# Tuning a minibinder against TusB, side chain by side chain

The target was the sulfurtransferase complex subunit TusB from Dasania: MSSLHIVNKSPLSHSCLDECLSCCQQGDELLLIEDGVLALSSLKPQQLDKLNALGLQPYVLAADVAARGLSTRLLPPFQSCDDTGFVDLCVKHPKSISWF

The starting design was a 68-residue minibinder: MEELLKKVEKIIEEGKGNGPLQRIYRILKRYLEEGESDEEIRELIRKFIKYYENNGKENSIVRKSPSQ

Modelled complex:
């Protein structure tokens, strides 16, 4: 049973991403929304190592990236997700976990 | 469609501070308003409404970080 993890808080001000990464398993997917997309500019080396170890390529919600002027920071392992993609991720996974 | 939309609208009005799930309810509301309604989307909407009404965790789990 795979889970979709959704994080909306900045890694600079909250431990939500770290908590999420400690619970992720292979086959899970990660979606960053709202201030969570600030990971594009503030991901710690340990967080990147964890993403790579899990084989996770986190999605970032395109509307939130654009609103924060972060579009030029959209580089691997991150990938863009629009509103339809958000819905598709929710349908794809039987379980969704929100970290806030 | 009308019943689902009204339920989603109530959840949006009532649900402050629910973090990421509030975003999905707003997106689902737009789907219902635009008339896009394949069966997978409608079933997803029902699952999220059921979670809200029953505090069920079958389809969603809410984790709240300790205060920073």

The site combined a helical face with an exposed strand. The binder's second and third helices lay against TusB's Phe86, Val87 and Cys90, a nonpolar patch with the acidic Glu34, Asp64 and Asp83 nearby. A short binder strand paired with the target's backbone from Ser96 to Phe100, and the tail beyond it reached target Ser13 and Glu19.

All structures and binding outcomes here were computed, and none was measured. Each design was built on the current lead, initially the starting sequence.

## The salt bridges of helix 2

The first edit, R23K, replaced a binder arginine that rested on target Ile33 and Phe86 and formed salt bridges with Glu34 and Asp64. The design was predicted to bind TusB about as well as before. Lysine kept those contacts and also reached target Leu61, suggesting that either long, positive side chain suited this acidic spot. The edit was not kept.

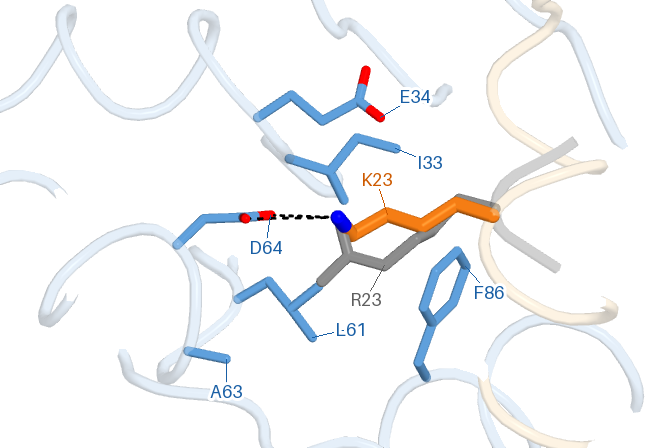
R23K, with the old side chain in gray, the new one in orange and target residues including Glu34, Asp64 and Phe86 in blue. Dashes in these pictures mark polar contacts in a single prediction; a bond that most other predictions lack is treated as absent in the text.

Next, R23K was paired with V62H, at a binder strand valine that leaned on target Phe100. In the model, this variant behaved like the current lead, which stayed in place. Lysine again held both salt bridges, while histidine only grazed target Ser98 and Phe100, so the valine's packing appeared dispensable in this pose.

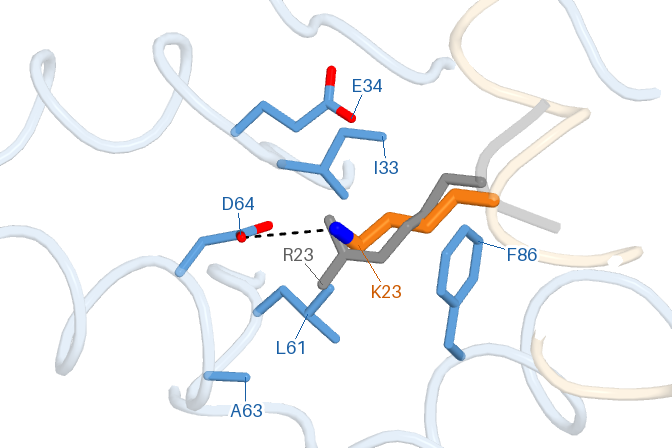
R23K in the double edit, beside target Ile33, Glu34, Asp64 and Phe86.

## Helix 3 and the paired strand

F48H changed a binder phenylalanine lying against target Cys90, and E58K reversed the charge of a loop residue with no lasting target contact. With both in the sequence, predicted affinity fell, and the pair was dropped. The model could not place the binder reliably, leaving no new contacts to interpret and no way to divide the blame.

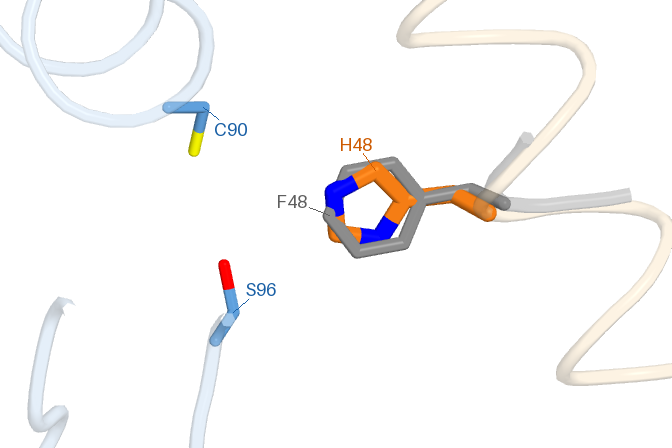
F48H near target Cys90 and Ser96.

F48L altered the same contact with target Cys90, this time alone. The modelled complex seemed more loosely bound, and the edit was discarded. The pose was again uncertain. Since leucine is also nonpolar, the size or flat shape of the ring may have mattered, either against the target or within the binder's own fold.

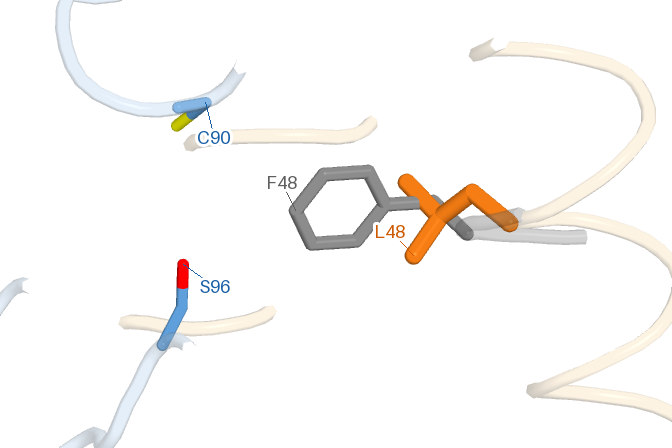
F48L laid onto the earlier pose, beside target Cys90 and Ser96.

Y31F removed the hydroxyl from a binder tyrosine hydrogen-bonded to target Thr84. It came with R63I, at a strand residue that touched target Trp99 and made backbone hydrogen bonds with Ser98 and Phe100. Together they made little difference to predicted binding, and neither was kept. Phe31 settled against target Asp83 and Thr84, while Ile63 hardly met the target strand. New contacts from binder Tyr51 to target His93 and binder Asn59 to target Lys95 may have offset the losses.

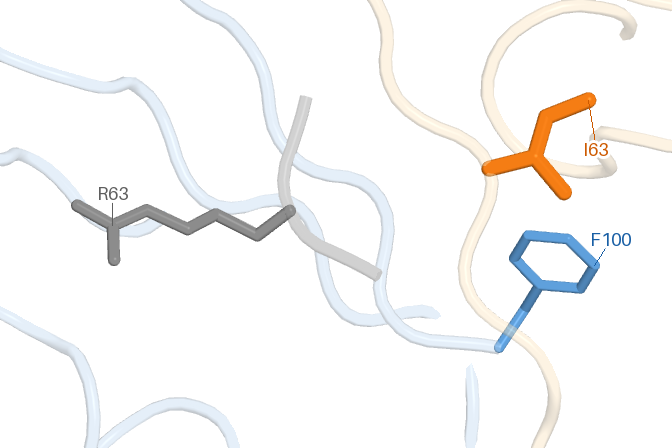
R63I beside target Phe100, with the old binder laid onto the new pose.

## The start of helix 2

P20D put an acid in place of a binder proline nestled among target Ile6, Asn8, Ser98 and Phe100. The variant was modelled as a weaker binder and set aside. No dependable pose emerged, but burying a charge among largely nonpolar neighbours would probably be costly.

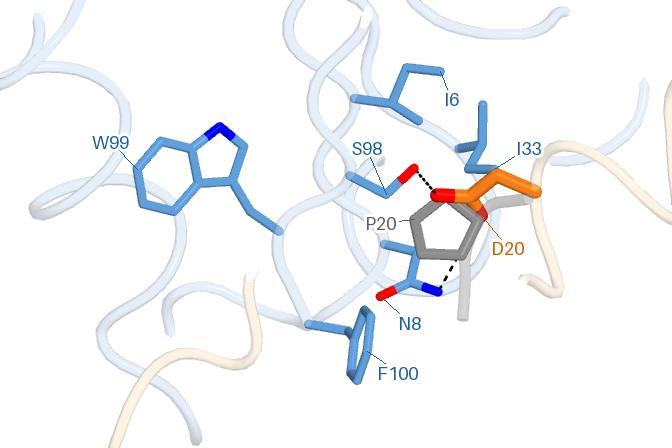
P20D among target Ile6, Asn8, Ser98 and Phe100.

P20K brought the opposite charge to that niche, alongside E58Q at the binder loop position that lacked a steady partner. Once these were in, computed affinity was lower and the pose unresolved, so the current lead stood. With both charges faring poorly, the niche plausibly preferred compact, uncharged proline, although E58Q could have contributed here.

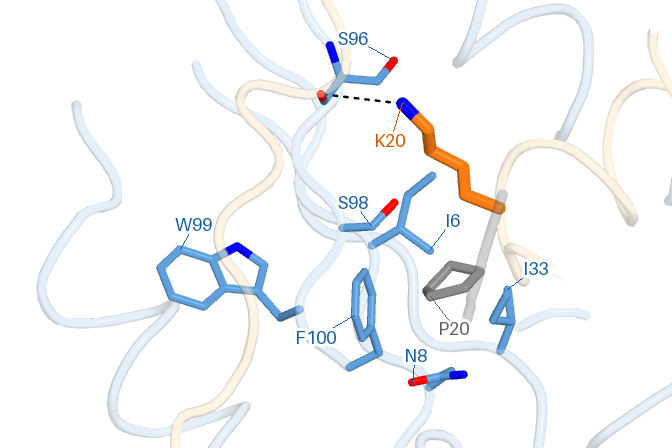
P20K near target Ile6, Asn8, Ser98 and Phe100.

R23H replaced the binder arginine bridging target Glu34 and Asp64, while S65L replaced a tail serine hydrogen-bonded to target Glu19 and the backbone of Phe100. The predicted complex looked less tightly bound, and both edits were left behind. There was no trustworthy pose. A short, mostly neutral histidine would struggle to keep the salt bridges, and leucine has no hydroxyl, so either could have been responsible.

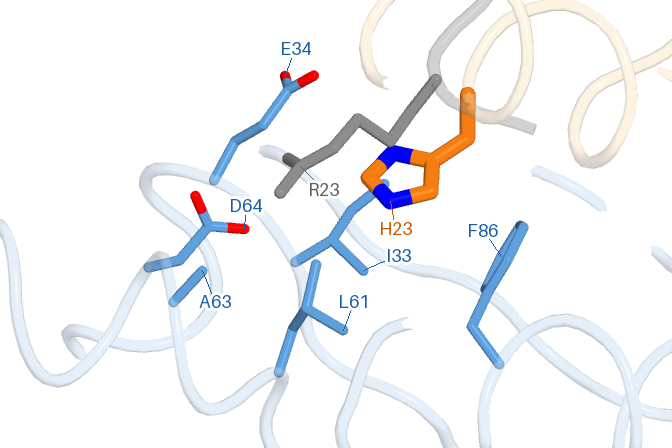
R23H beside target Glu34, Asp64 and Phe86.

G19M added a side chain where a binder glycine had only brushed target Phe100. It was predicted to make the design bind far better, and this became the current lead. Methionine lay against target Ile33 and Phe100, probably covering nonpolar surface that glycine could not reach.

The whole binder also shifted. Its Lys47 met target Val87 and formed a salt bridge with Asp88, and its Lys50 reached target Val91. In exchange, binder Pro20 left target Asn8 and Ser98, and binder Phe48 left target Cys90. Some of the benefit may therefore have arisen well away from the edit.

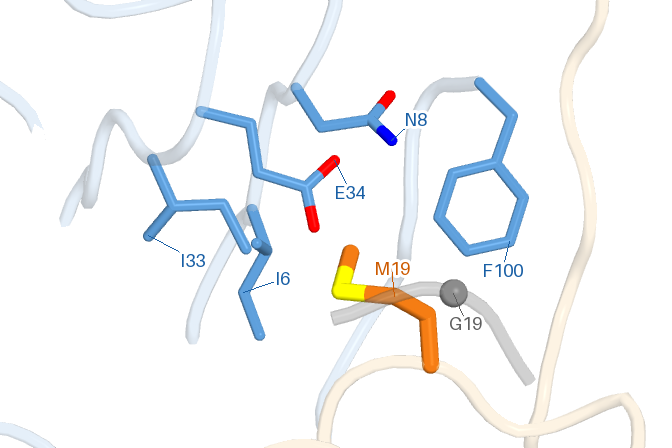
G19M near target Ile33 and Phe100, with the old binder laid onto the new pose.

## The periphery and the helical face

I12A in helix 1 and S67N in the tail changed binder residues with no consistent hold on the target. The variant behaved as an improved binder in the model, and both edits were carried forward. Neither new residue made a steady contact, so local chemistry did not explain the gain. Elsewhere, binder Ser60 took over from Ile61 in pairing with the backbone of target Ser98, and binder Tyr51 traded its hydrogen bond to target Ser96 for packing.

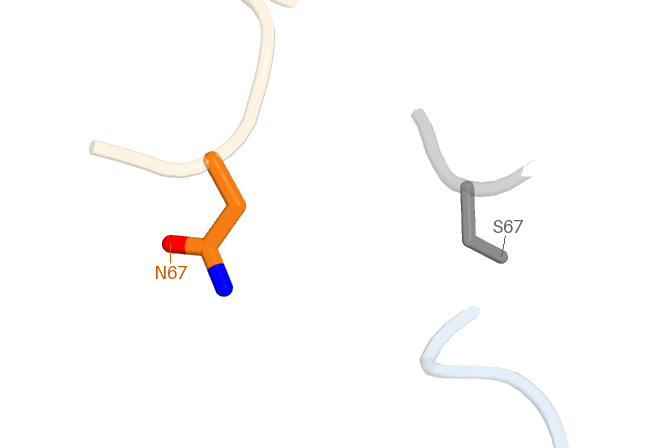
S67N, with no target residue close enough to be drawn.

I27V shortened a binder side chain touching target Asp83 and Phe86, while L44F enlarged one touching Val87. With these in the sequence, expected affinity was far lower, and the design was dropped. Val27 no longer reached target Phe86, Phe44 found no new partner, and binder Lys50 lost target Val91. The helices probably fitted less snugly, though the two edits were never tested separately.

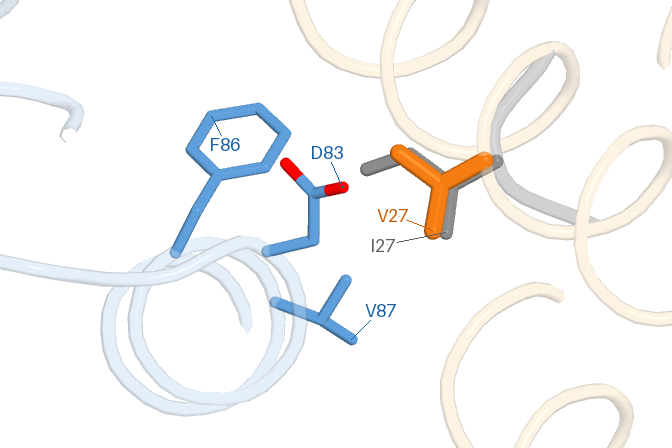
I27V against target Asp83, Phe86 and Val87.

N54L replaced a binder asparagine on helix 3 that skimmed target His93 and Pro94. The modelled complex seemed about as tightly bound, so the current lead was unchanged. Leucine rested on target Val91 and Pro94, and binder Arg63 touched target Trp99. Perhaps the leucine's contacts were too exposed to add much.

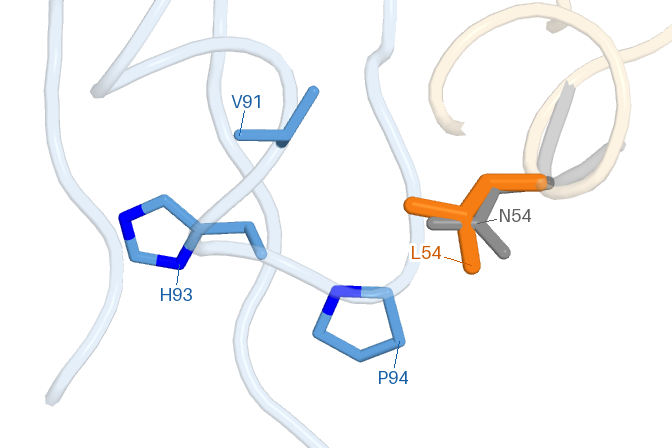
N54L beside target Val91, His93 and Pro94.

## The loops around the strand

N59A trimmed a binder residue lying on target Ser98 and Phe100. Its companion, K64I, replaced a lysine that touched target Glu19 and hydrogen-bonded to Ser22. The pair improved predicted binding and joined the current lead. Ala59 had no stable contact, but Ile64 tucked against target Ser15, Cys16 and Glu19 and made a backbone hydrogen bond with Phe100. Binder Val62 gained a backbone bond to target Ser98, and binder Tyr51 and Asn55 bonded to target Ser96. A better-seated strand was a plausible cause, with credit belonging to the pair.

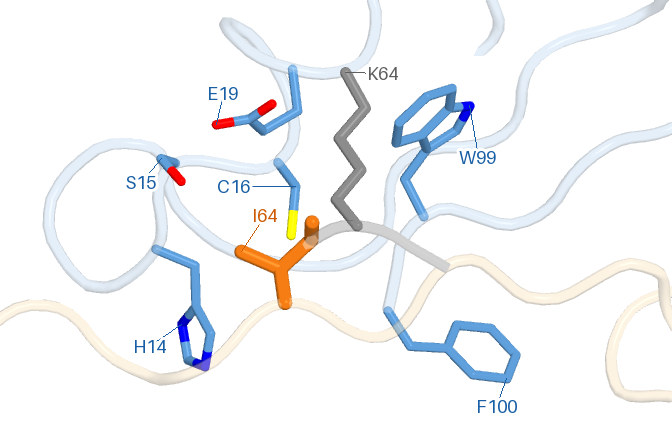
K64I among target Ser15, Cys16, Glu19 and Phe100, with the old binder laid onto the new pose.

Y31Q changed the binder tyrosine bonded to target Thr84, and P66S changed a tail proline resting on target His14. This variant came out as a poorer binder in the prediction and was not kept. Gln31 had no regular partner, and Ser66 made only glancing contact with target Ser13 and His14. Either loss could have accounted for the decline.

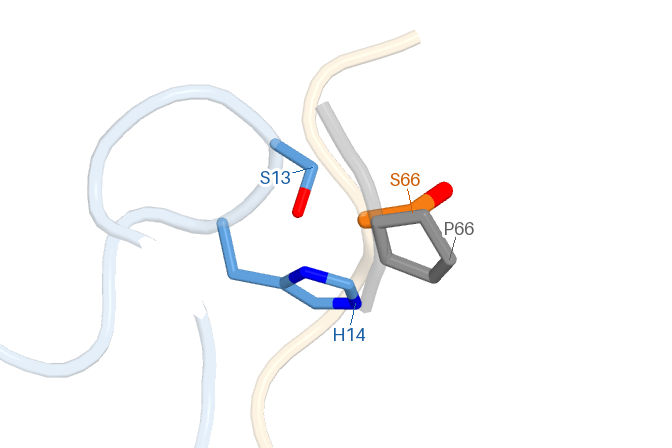
P66S next to target Ser13 and His14.

N54L returned, now with E58Y. Binder Asn54 had been skirting target Val91, His93 and Pro94, while binder Glu58 still had no steady contact. Computed affinity was essentially unchanged, and neither edit was adopted. Leu54 touched target Val91 and Tyr58 found no lasting partner, suggesting that extra nonpolar surface offered little at these positions.

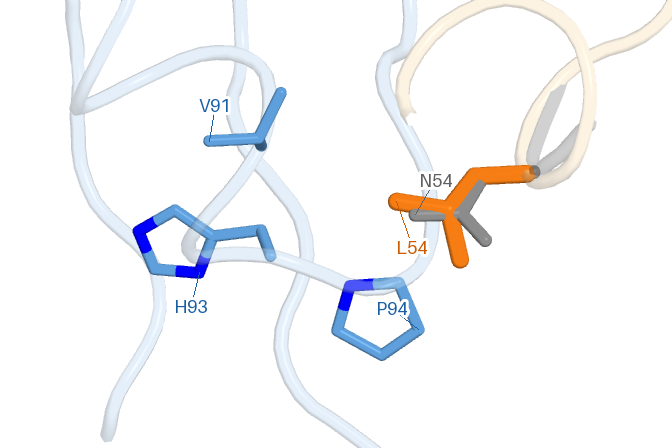
N54L in the double edit, near target Val91, His93 and Pro94.

N67H edited a binder residue that by now lay against target Ser13 and His14, hydrogen-bonding to the backbones of Ser13 and Ser15. The complex seemed about as tight in the model, and asparagine stayed. Histidine kept the bond to target Ser13, packed against Ser15 and bonded to the backbone of Pro11, while binder Asn55 lost a bond to target Ser96. It looked like an even trade.

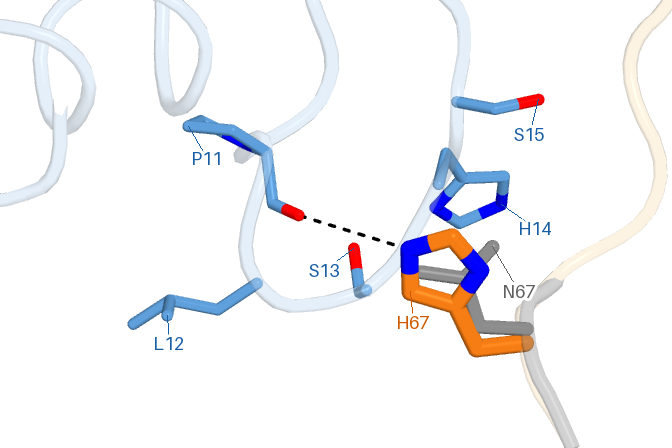
N67H along the target stretch from Pro11 to Ser15.

## Around target Phe86 and Ser96

R23I replaced the binder arginine that now paired with target Asp64 and leaned on Phe86. N55L replaced a helix 3 asparagine hydrogen-bonded to both the side chain and backbone of target Ser96. The edits were predicted to make binding far worse and were rejected. Ile23 still touched target Phe86, but Leu55 scarcely reached Pro94, and neither could supply the old polar bonds. The pose shifted, and binder Ser60 and Val62 lost their backbone pairing with target Ser98, suggesting that one or both polar residues had helped position the binder.

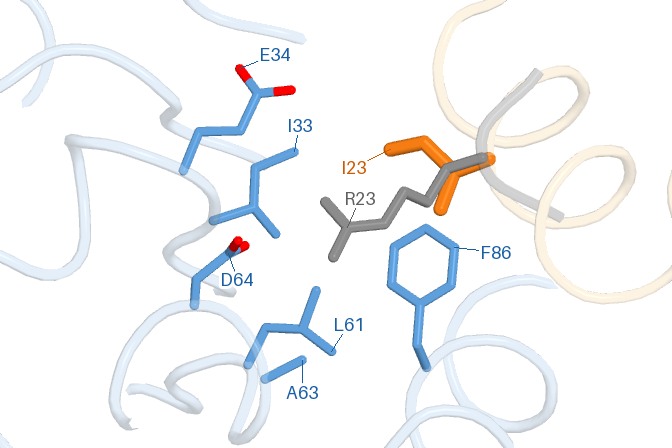
R23I near target Glu34, Asp64 and Phe86.

I24V took a single carbon from a binder isoleucine seated against target Phe86, Val87 and Cys90. The variant was modelled as a much weaker binder and was discarded. Valine reached only Phe86, and the binder moved, pulling its Lys47 off target Val87 and Asp88 and its Lys50 off Val91. New contacts, including binder Leu28 on target Val87, did not compensate. Isoleucine's full length apparently helped set how both helices sat.

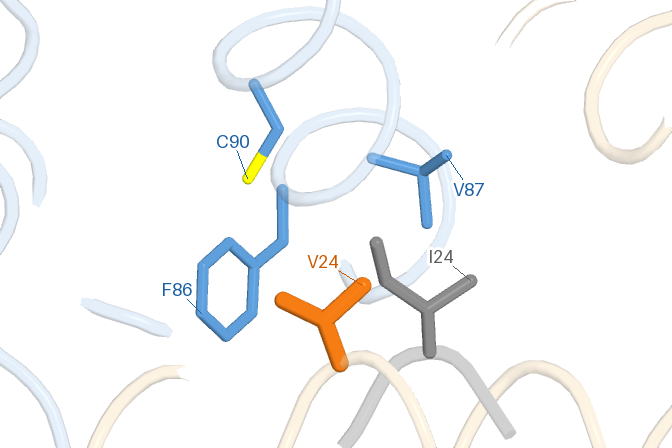
I24V against target Phe86, Val87 and Cys90.

## What TusB wants from a binder

The best design carried I12A, G19M, N59A, K64I and S67N, and was predicted to bind far better than the start, with a confidently modelled interface.

Its sequence was: MEELLKKVEKIAEEGKGNMPLQRIYRILKRYLEEGESDEEIRELIRKFIKYYENNGKEASIVRISPNQ

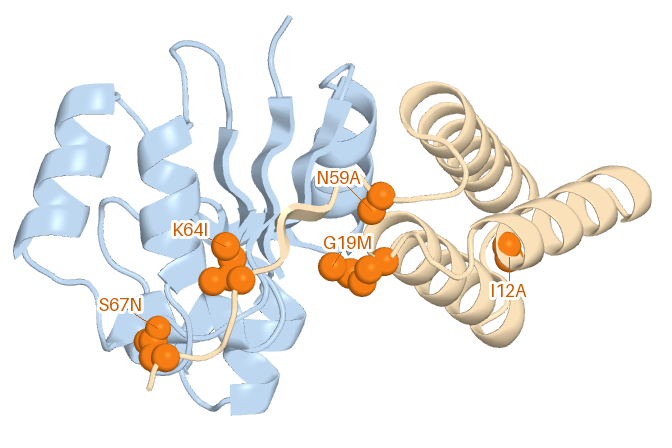
The whole final complex, with TusB in pale blue, the binder in pale orange and side chains that differ from the start as orange spheres.

The predictions favored a closely fitted nonpolar face on binder helix 2: Met19 over target Ile33 and Phe100, Pro20 against Ile6, and Ile24 and Ile27 around Phe86. The clearest evidence came from positions 19 and 24, where single edits had large effects. Around that face, the favored design matched target acids with positive side chains, pairing binder Arg23 with Asp64, Arg30 with Asp83 and Lys47 with Asp88. Lysine served equally at position 23 in the starting design.

The predictions also favored backbone pairing with target Ser98 and Phe100, through binder Ser60, Val62 and a nonpolar Ile64. Hydrogen-bonding side chains flanked these regions, with binder Tyr51 and Asn55 on target Ser96 and binder Tyr31 on target Thr84, while binder Pro66 and Asn67 laid the tail against target His14.

The edits to avoid, by these predictions, were a charge at binder position 20, a shorter side chain at 24 and, at least in the starting pose, replacing Phe48. Designs that removed the positive charge at 23, combined I27V with L44F, or combined Y31Q with P66S also fared worse, though each involved paired edits whose separate effects remained unknown.